# Mutating a minibinder against ATP synthase subunit delta

The target is ATP synthase subunit delta from Alphaproteobacteria.

Target sequence: MIQTSETAQRYARALFELAQDKGDLATIHKDFRAFAALIKTSADLRKLLDSPAFSRDVKVSALAEIAKKAGYSPLFGKFLGTMATNGRANDILGAEFAFDQFYAKQRGVQRAIVRTAKEMTGAEKSRIESLLARVVGGDVELTSEVDPSLIGGIQLRLGSKLVDASVAKKLERMNTVMKGA

Starting binder: SPSPVYDESDPEAMNRLLSEALRLADEDPEEALEMLRDLAERSTGIFRAGARLLYREILEAYRRQ

Predicted complex (target, then binder):
Amino acid sequence: MIQTSETAQRYARALFELAQDKGDLATIHKDFRAFAALIKTSADLRKLLDSPAFSRDVKVSALAEIAKKAGYSPLFGKFLGTMATNGRANDILGAEFAFDQFYAKQRGVQRAIVRTAKEMTGAEKSRIESLLARVVGGDVELTSEVDPSLIGGIQLRLGSKLVDASVAKKLERMNTVMKGA
Amino acid sequence: SPSPVYDESDPEAMNRLLSEALRLADEDPEEALEMLRDLAERSTGIFRAGARLLYREILEAYRRQ
């Protein structure tokens, strides 16, 4: 589970505001998600970002090369360099999480994570998205995860909070219908 | 325990070599790649990991040009 520091949130907010002023939010969001995916899949990149053995200059230059290879926006490339220059390269993943939350709220879209014991079908996912949209009064972007240890249950997280009992009860009814076919 | 290394006890030298390879990435990517490959083969631990990462990143960028 990714943890976001107060520092990471401040960097993400600054980037979000600059991207918004320049009309670049969608581009920066795409680039940031791509880089976060690279961190999650590359142990060597995580070591580069996290280890104090690498100088800040090496981290800054490496991030610039990665951004060039990937074709990231100059604003996003500069952002990565700024975090590394300030000794915060290890906070970049937390900053992505915070930026993603700011971006979702700006679109009027709430993010939700649903965990089930078995993979949901597209139809099941759509039904849950519709239910949540009615509850929150806006669009919901649902991410589904499989956790086999959940026996007959559903976990729902909306943003950073657990959902109230009335939503959980409705989802459990939907989960029972999906199992029973 | 023994470490095969350029200067086994000098992380500043290792960081300078990595920085130099990165500086060359645009101007002379073939030399940068050779330096990083050599560094990865002759280093262990964290600097080997860094050299391998940068080798792959620069190689892919070079191939796209």

All structures and outcomes here are computed predictions, not measurements.

## L53→N

Binder L53, on helix 3, packs against target D44, L45 and L48. With asparagine there, the predicted interface is far worse than that of the starting design, which remains our reference. The model cannot place this mutant convincingly, probably because a polar amide is a poor partner for two leucines.

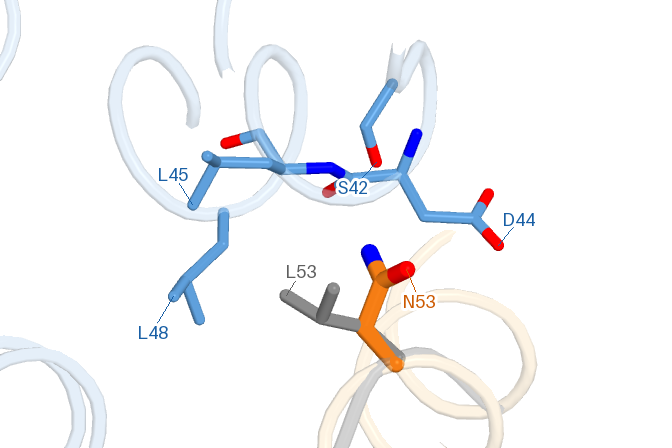
L53→N laid onto the reference pose, with the old side chain gray, the new one orange and target S42, D44, L45 and L48 blue. Only one of the repeated predictions is pictured each time, with dashes for its possible hydrogen bonds; only those that persist from model to model count as bonds in the text.

## R64→Q

Binder R64, further along helix 3, hydrogen-bonds to the backbone of target K69. Per the model, glutamine probably enhances recognition, and this mutant becomes the reference. Q64 only grazes K69, so no new contact explains the gain. Removing a positive charge beside a lysine may help.

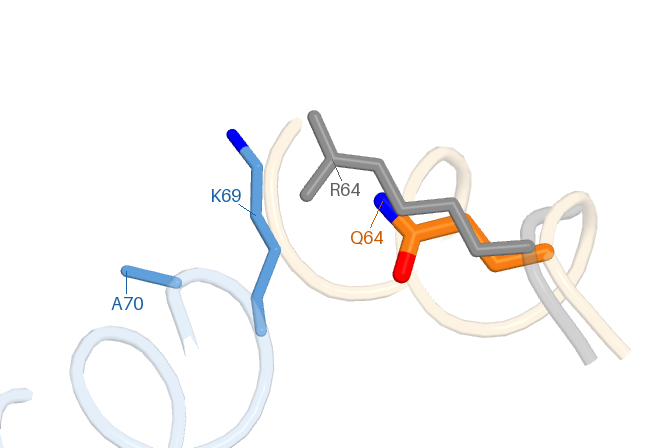
R64→Q with target K69 and A70.

## S19→R

On helix 1, binder S19 just brushes target D57 and V58. With arginine, predicted binding gets much worse, so we keep serine. No reliable pose emerges, and the contacts do not say why: a positive charge near an aspartate looks reasonable.

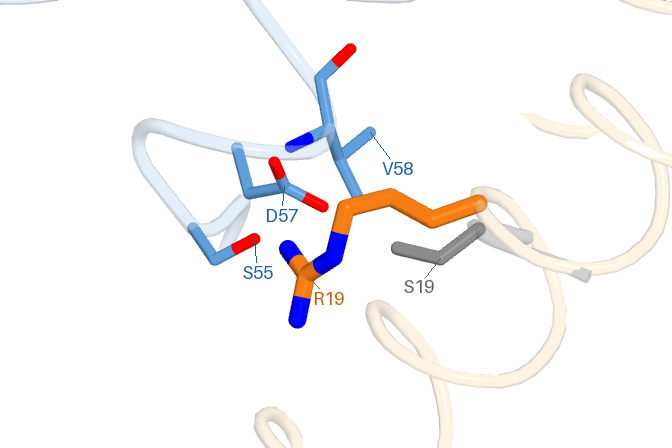
S19→R laid onto the reference pose, with target S55, D57 and V58.

## S19→K/I46→P

Binder S19 lies near target D57, while binder I46, on helix 3, packs against target K47, S51 and F54. The pair's predicted interface is far better than the reference's, and both mutations are carried forward.

K19 packs against target D57 and forms a salt bridge with it. P46 meets target K47, A53 and F54, and binder A49 and R52 gain packing on target K47 and D44, respectively. The new charge pair and a closer seating of helix 3 could both contribute, but we cannot separate them.

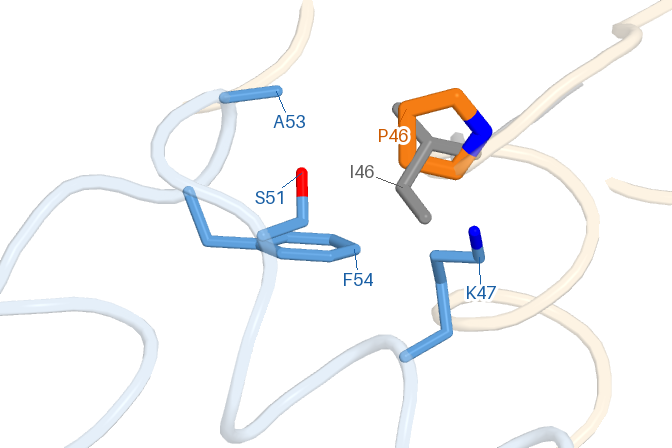
I46→P with target K47, S51, A53 and F54.

## L22→V

Binder L22, on helix 1, rests on target S61, A62 and E65. Valine probably impairs recognition in the model, so leucine stays. V22 keeps S61 and E65 but loses A62, and binder L53 no longer packs on target D44. One carbon smaller, valine seems to underfill the space against the target helix.

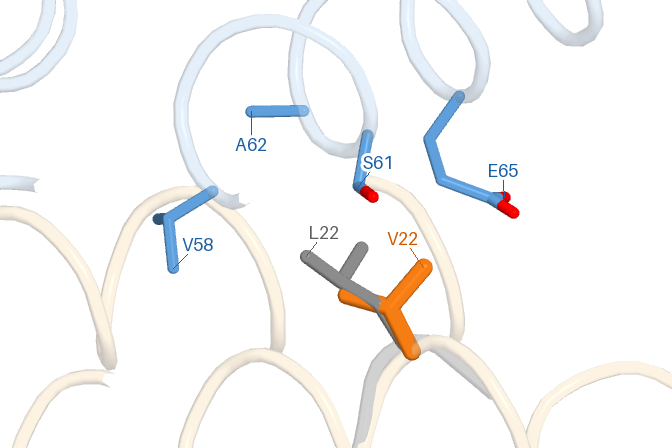
L22→V with target V58, S61, A62 and E65.

## P11→E/I58→T

Binder P11, on helix 1, grazes target A53, and binder I58, on helix 3, packs against target E65. Predicted binding gets worse, and neither mutation is kept. E11 now packs on A53, but T58 has no steady partner. Lost nonpolar packing or the loss of proline's rigidity could be responsible.

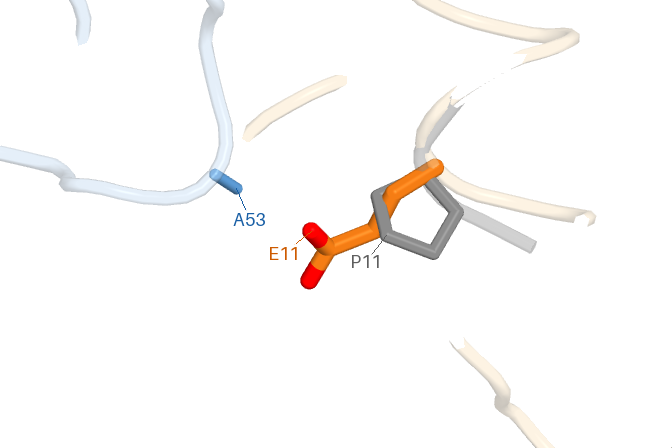
P11→E with target A53.

## L53→F

Binder L53 lies against target D44, L45 and L48. With phenylalanine, the modelled interface is likely better, giving us a new reference. F53 keeps D44 and L45 and reaches target I66, while binder L54 takes over target L48. Binder R52 loses some packing on D44. Together with the asparagine result, this suggests a hydrophobic site with room for a ring.

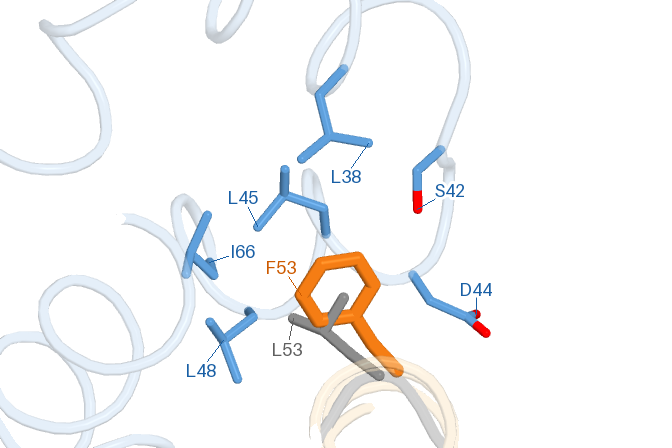
L53→F with target L38, S42, D44, L45, L48 and I66.

## G50→L/E60→T

On helix 3, binder G50 lightly touches target L48 and F54, and binder E60 packs and forms a salt bridge with target K69. The model says the pair probably impairs recognition severely, so the reference stands.

L50 does pack on L48 and F54, but binder A49 loses target D44 and K47, and the salt bridge from binder R52 to D44 breaks. I suspect leucine wedges the helix away. However, T60 also gives up the K69 salt bridge, so either mutation may be costly.

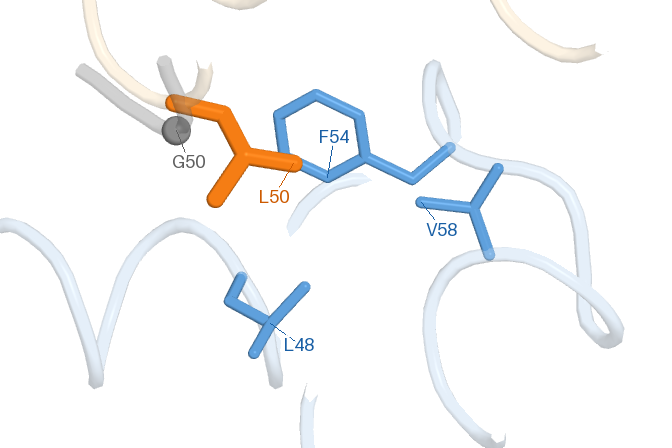
G50→L with target L48, F54 and V58.

## L22→I/L54→H

Binder L22 packs on target S61 and A62, and binder L54, on helix 3, on target L48 and A62. Here predicted binding gets much worse, and we discard both mutations. There is no trustworthy pose to inspect. A polar imidazole against nonpolar side chains is the more obvious suspect, though this mutant cannot clear the isoleucine.

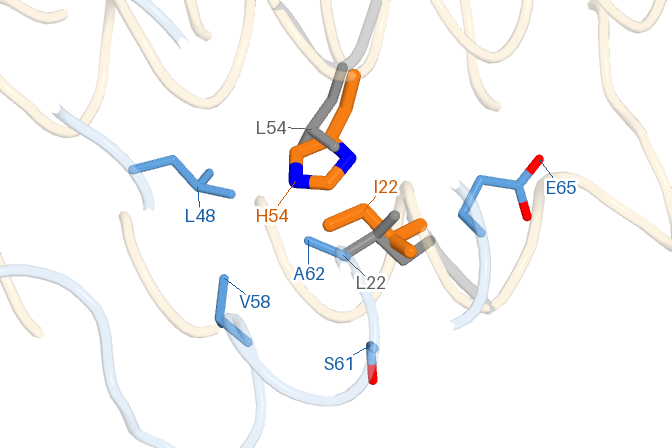
L22→I/L54→H laid onto the reference pose, with target L48, V58, S61, A62 and E65.

## D26→S/E57→F

Binder D26, on helix 1, forms a salt bridge with target K68 but sits near the like charge of target E65. Binder E57, on helix 3, packs on target I66 and K69 and pairs with the lysine's charge. The predicted interface is better, and this mutant becomes the reference.

S26 hydrogen-bonds to K68 and K69. F57 keeps I66 and K69 and adds target L38, while binder F53 gains target L38 and S42. Binder L54, I58 and E60 each lose some packing. Relieved repulsion and a larger hydrophobic patch plausibly outweigh the lost salt bridges, though neither mutation is tested alone.

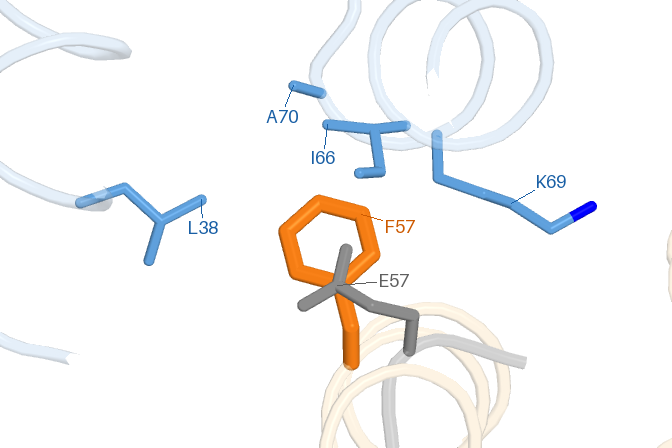
E57→F with target L38, I66, K69 and A70.

## A21→G/L22→I

On helix 1, binder A21 has no steady partner, while L22 contacts target S61, A62 and E65. In the model, the pair probably leaves recognition intact, and the reference is unchanged. G21 stays off the target, and I22 keeps all three contacts, although binder S26 loses its bond to target K69. Isoleucine appears to supply the bulk that valine lacks, which points toward histidine as the problem in L22→I/L54→H.

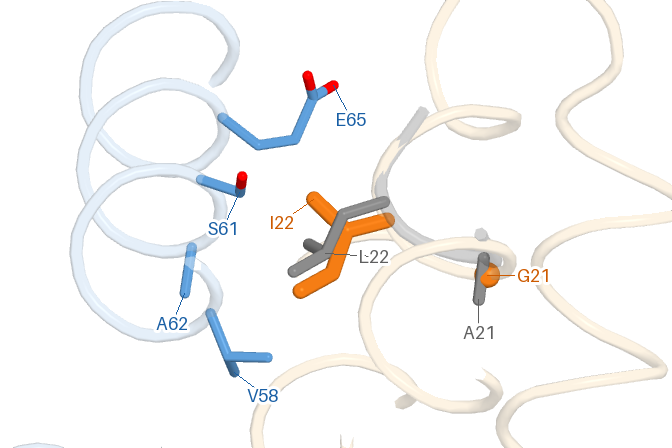
A21→G/L22→I with target V58, S61, A62 and E65.

## L18→S

Binder L18, on helix 1, packs against target F54 and V58. With serine, predicted binding gets much worse, so leucine is retained. The model finds no dependable placement. A small, polar side chain presumably leaves these hydrophobic residues uncovered and removes an anchor for the helix.

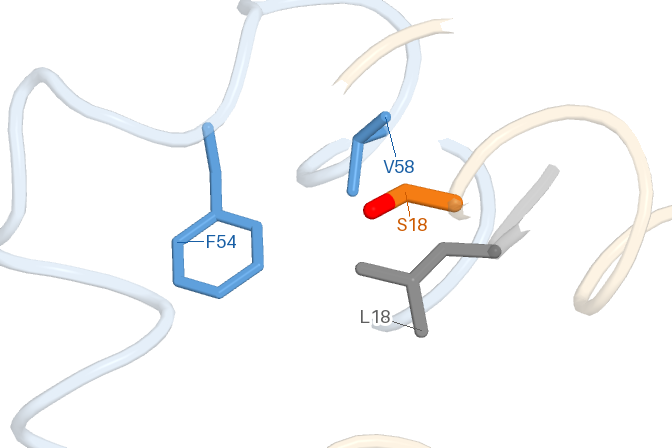
L18→S with target F54 and V58.

## P46→H/G50→M

Binder P46 contacts target K47, S51, A53 and F54, and binder G50 skims target L48 and F54. The predicted interface is far worse, and neither mutation is adopted.

H46 hydrogen-bonds to S51 and keeps A53 and F54, while M50 packs on L48 and F54. Yet binder A49 again loses target K47, and the salt bridge from binder R52 to target D44 again breaks. Seeing this with both leucine and methionine suggests that position 50 needs to stay small, although each comes with a second mutation.

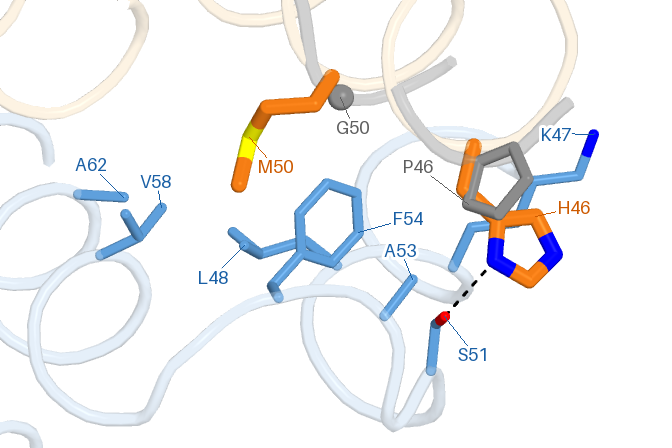
P46→H/G50→M with target K47, L48, S51, A53, F54, V58 and A62.

## S43→T/Y55→F

Neither binder S43, in a loop, nor Y55, on helix 3, steadily touches the target. The model suggests recognition is about the same, and we keep the reference. Both replacements also stay clear, as one might expect of conservative changes away from the interface. Binder N15 loses a hydrogen bond to target S55 at no evident cost.

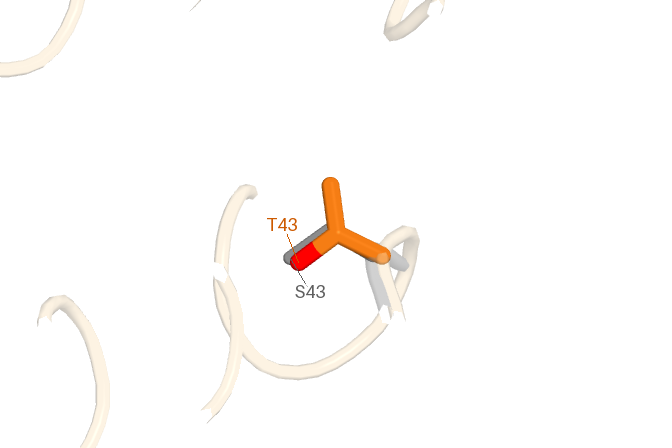
S43→T, with no target residue close enough to draw.

## L22→I/Y55→F

Binder L22 sits on target S61, A62 and E65, whereas binder Y55 has no lasting target contact. Predicted binding stays about where it was, as does the reference. I22 reproduces leucine's contacts, F55 makes none, and binder L54 regains A62. Again, either leucine isomer seems to fit position 22.

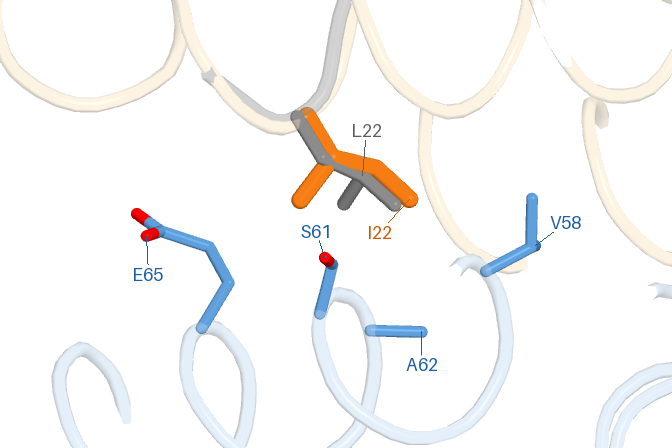
L22→I with target V58, S61, A62 and E65.

## V5→E

Binder V5, in the N-terminal loop, makes no steady contact with the target. With glutamate, the modelled interface is likely equal to the reference's, and the mutation is not kept. E5 also stays away, probably too far for its charge to matter. Binder F57 gains target A70, and binder N15 loses a bond to target S55.

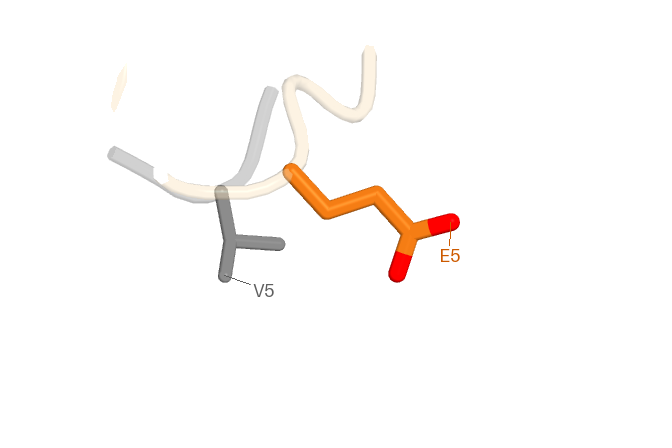
V5→E, with no target residue close enough to draw.

## What the target wants

The best design carries S19→K/D26→S/I46→P/L53→F/E57→F/R64→Q. Its interface is confidently modelled and predicted to be far better than the starting one.

Final binder: SPSPVYDESDPEAMNRLLKEALRLASEDPEEALEMLRDLAERSTGPFRAGARFLYRFILEAYRQQ

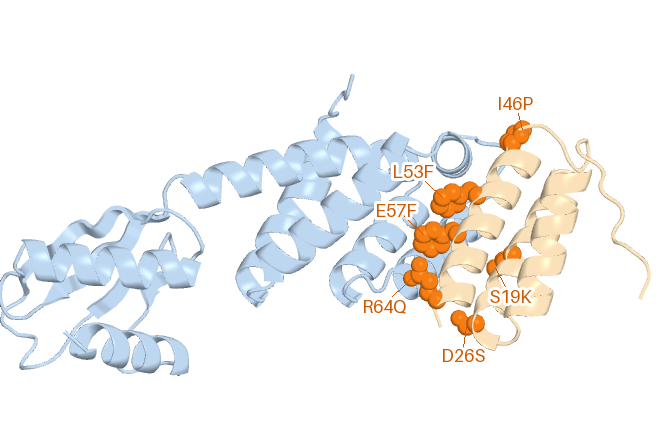
The final complex, with the target pale blue, the binder pale orange and side chains that differ from the start as orange spheres.

The predictions favor hydrophobic packing from two binder helices. On helix 1, they favor L18 against target F54 and V58, and leucine or isoleucine at 22 against target S61, A62 and E65. On helix 3, binder F53 and F57 cover the patch formed by target L38, L45 and I66, binder L54 meets target L48, and binder P46 and F47 lie against target A53 and F54.

Around this core, the favored design pairs binder K19 with target D57 and binder R52 with target D44. Binder N15 hydrogen-bonds to the target's A53–S55 loop, and neutral polar side chains at binder 26 and 64 sit by the target's K68/K69 region.

The predictions argue against serine at binder 18, asparagine at 53, valine at 22 and arginine at 19. Less certainly, because these mutations come in pairs, they also disfavor histidine at 54 and a bulky replacement for G50.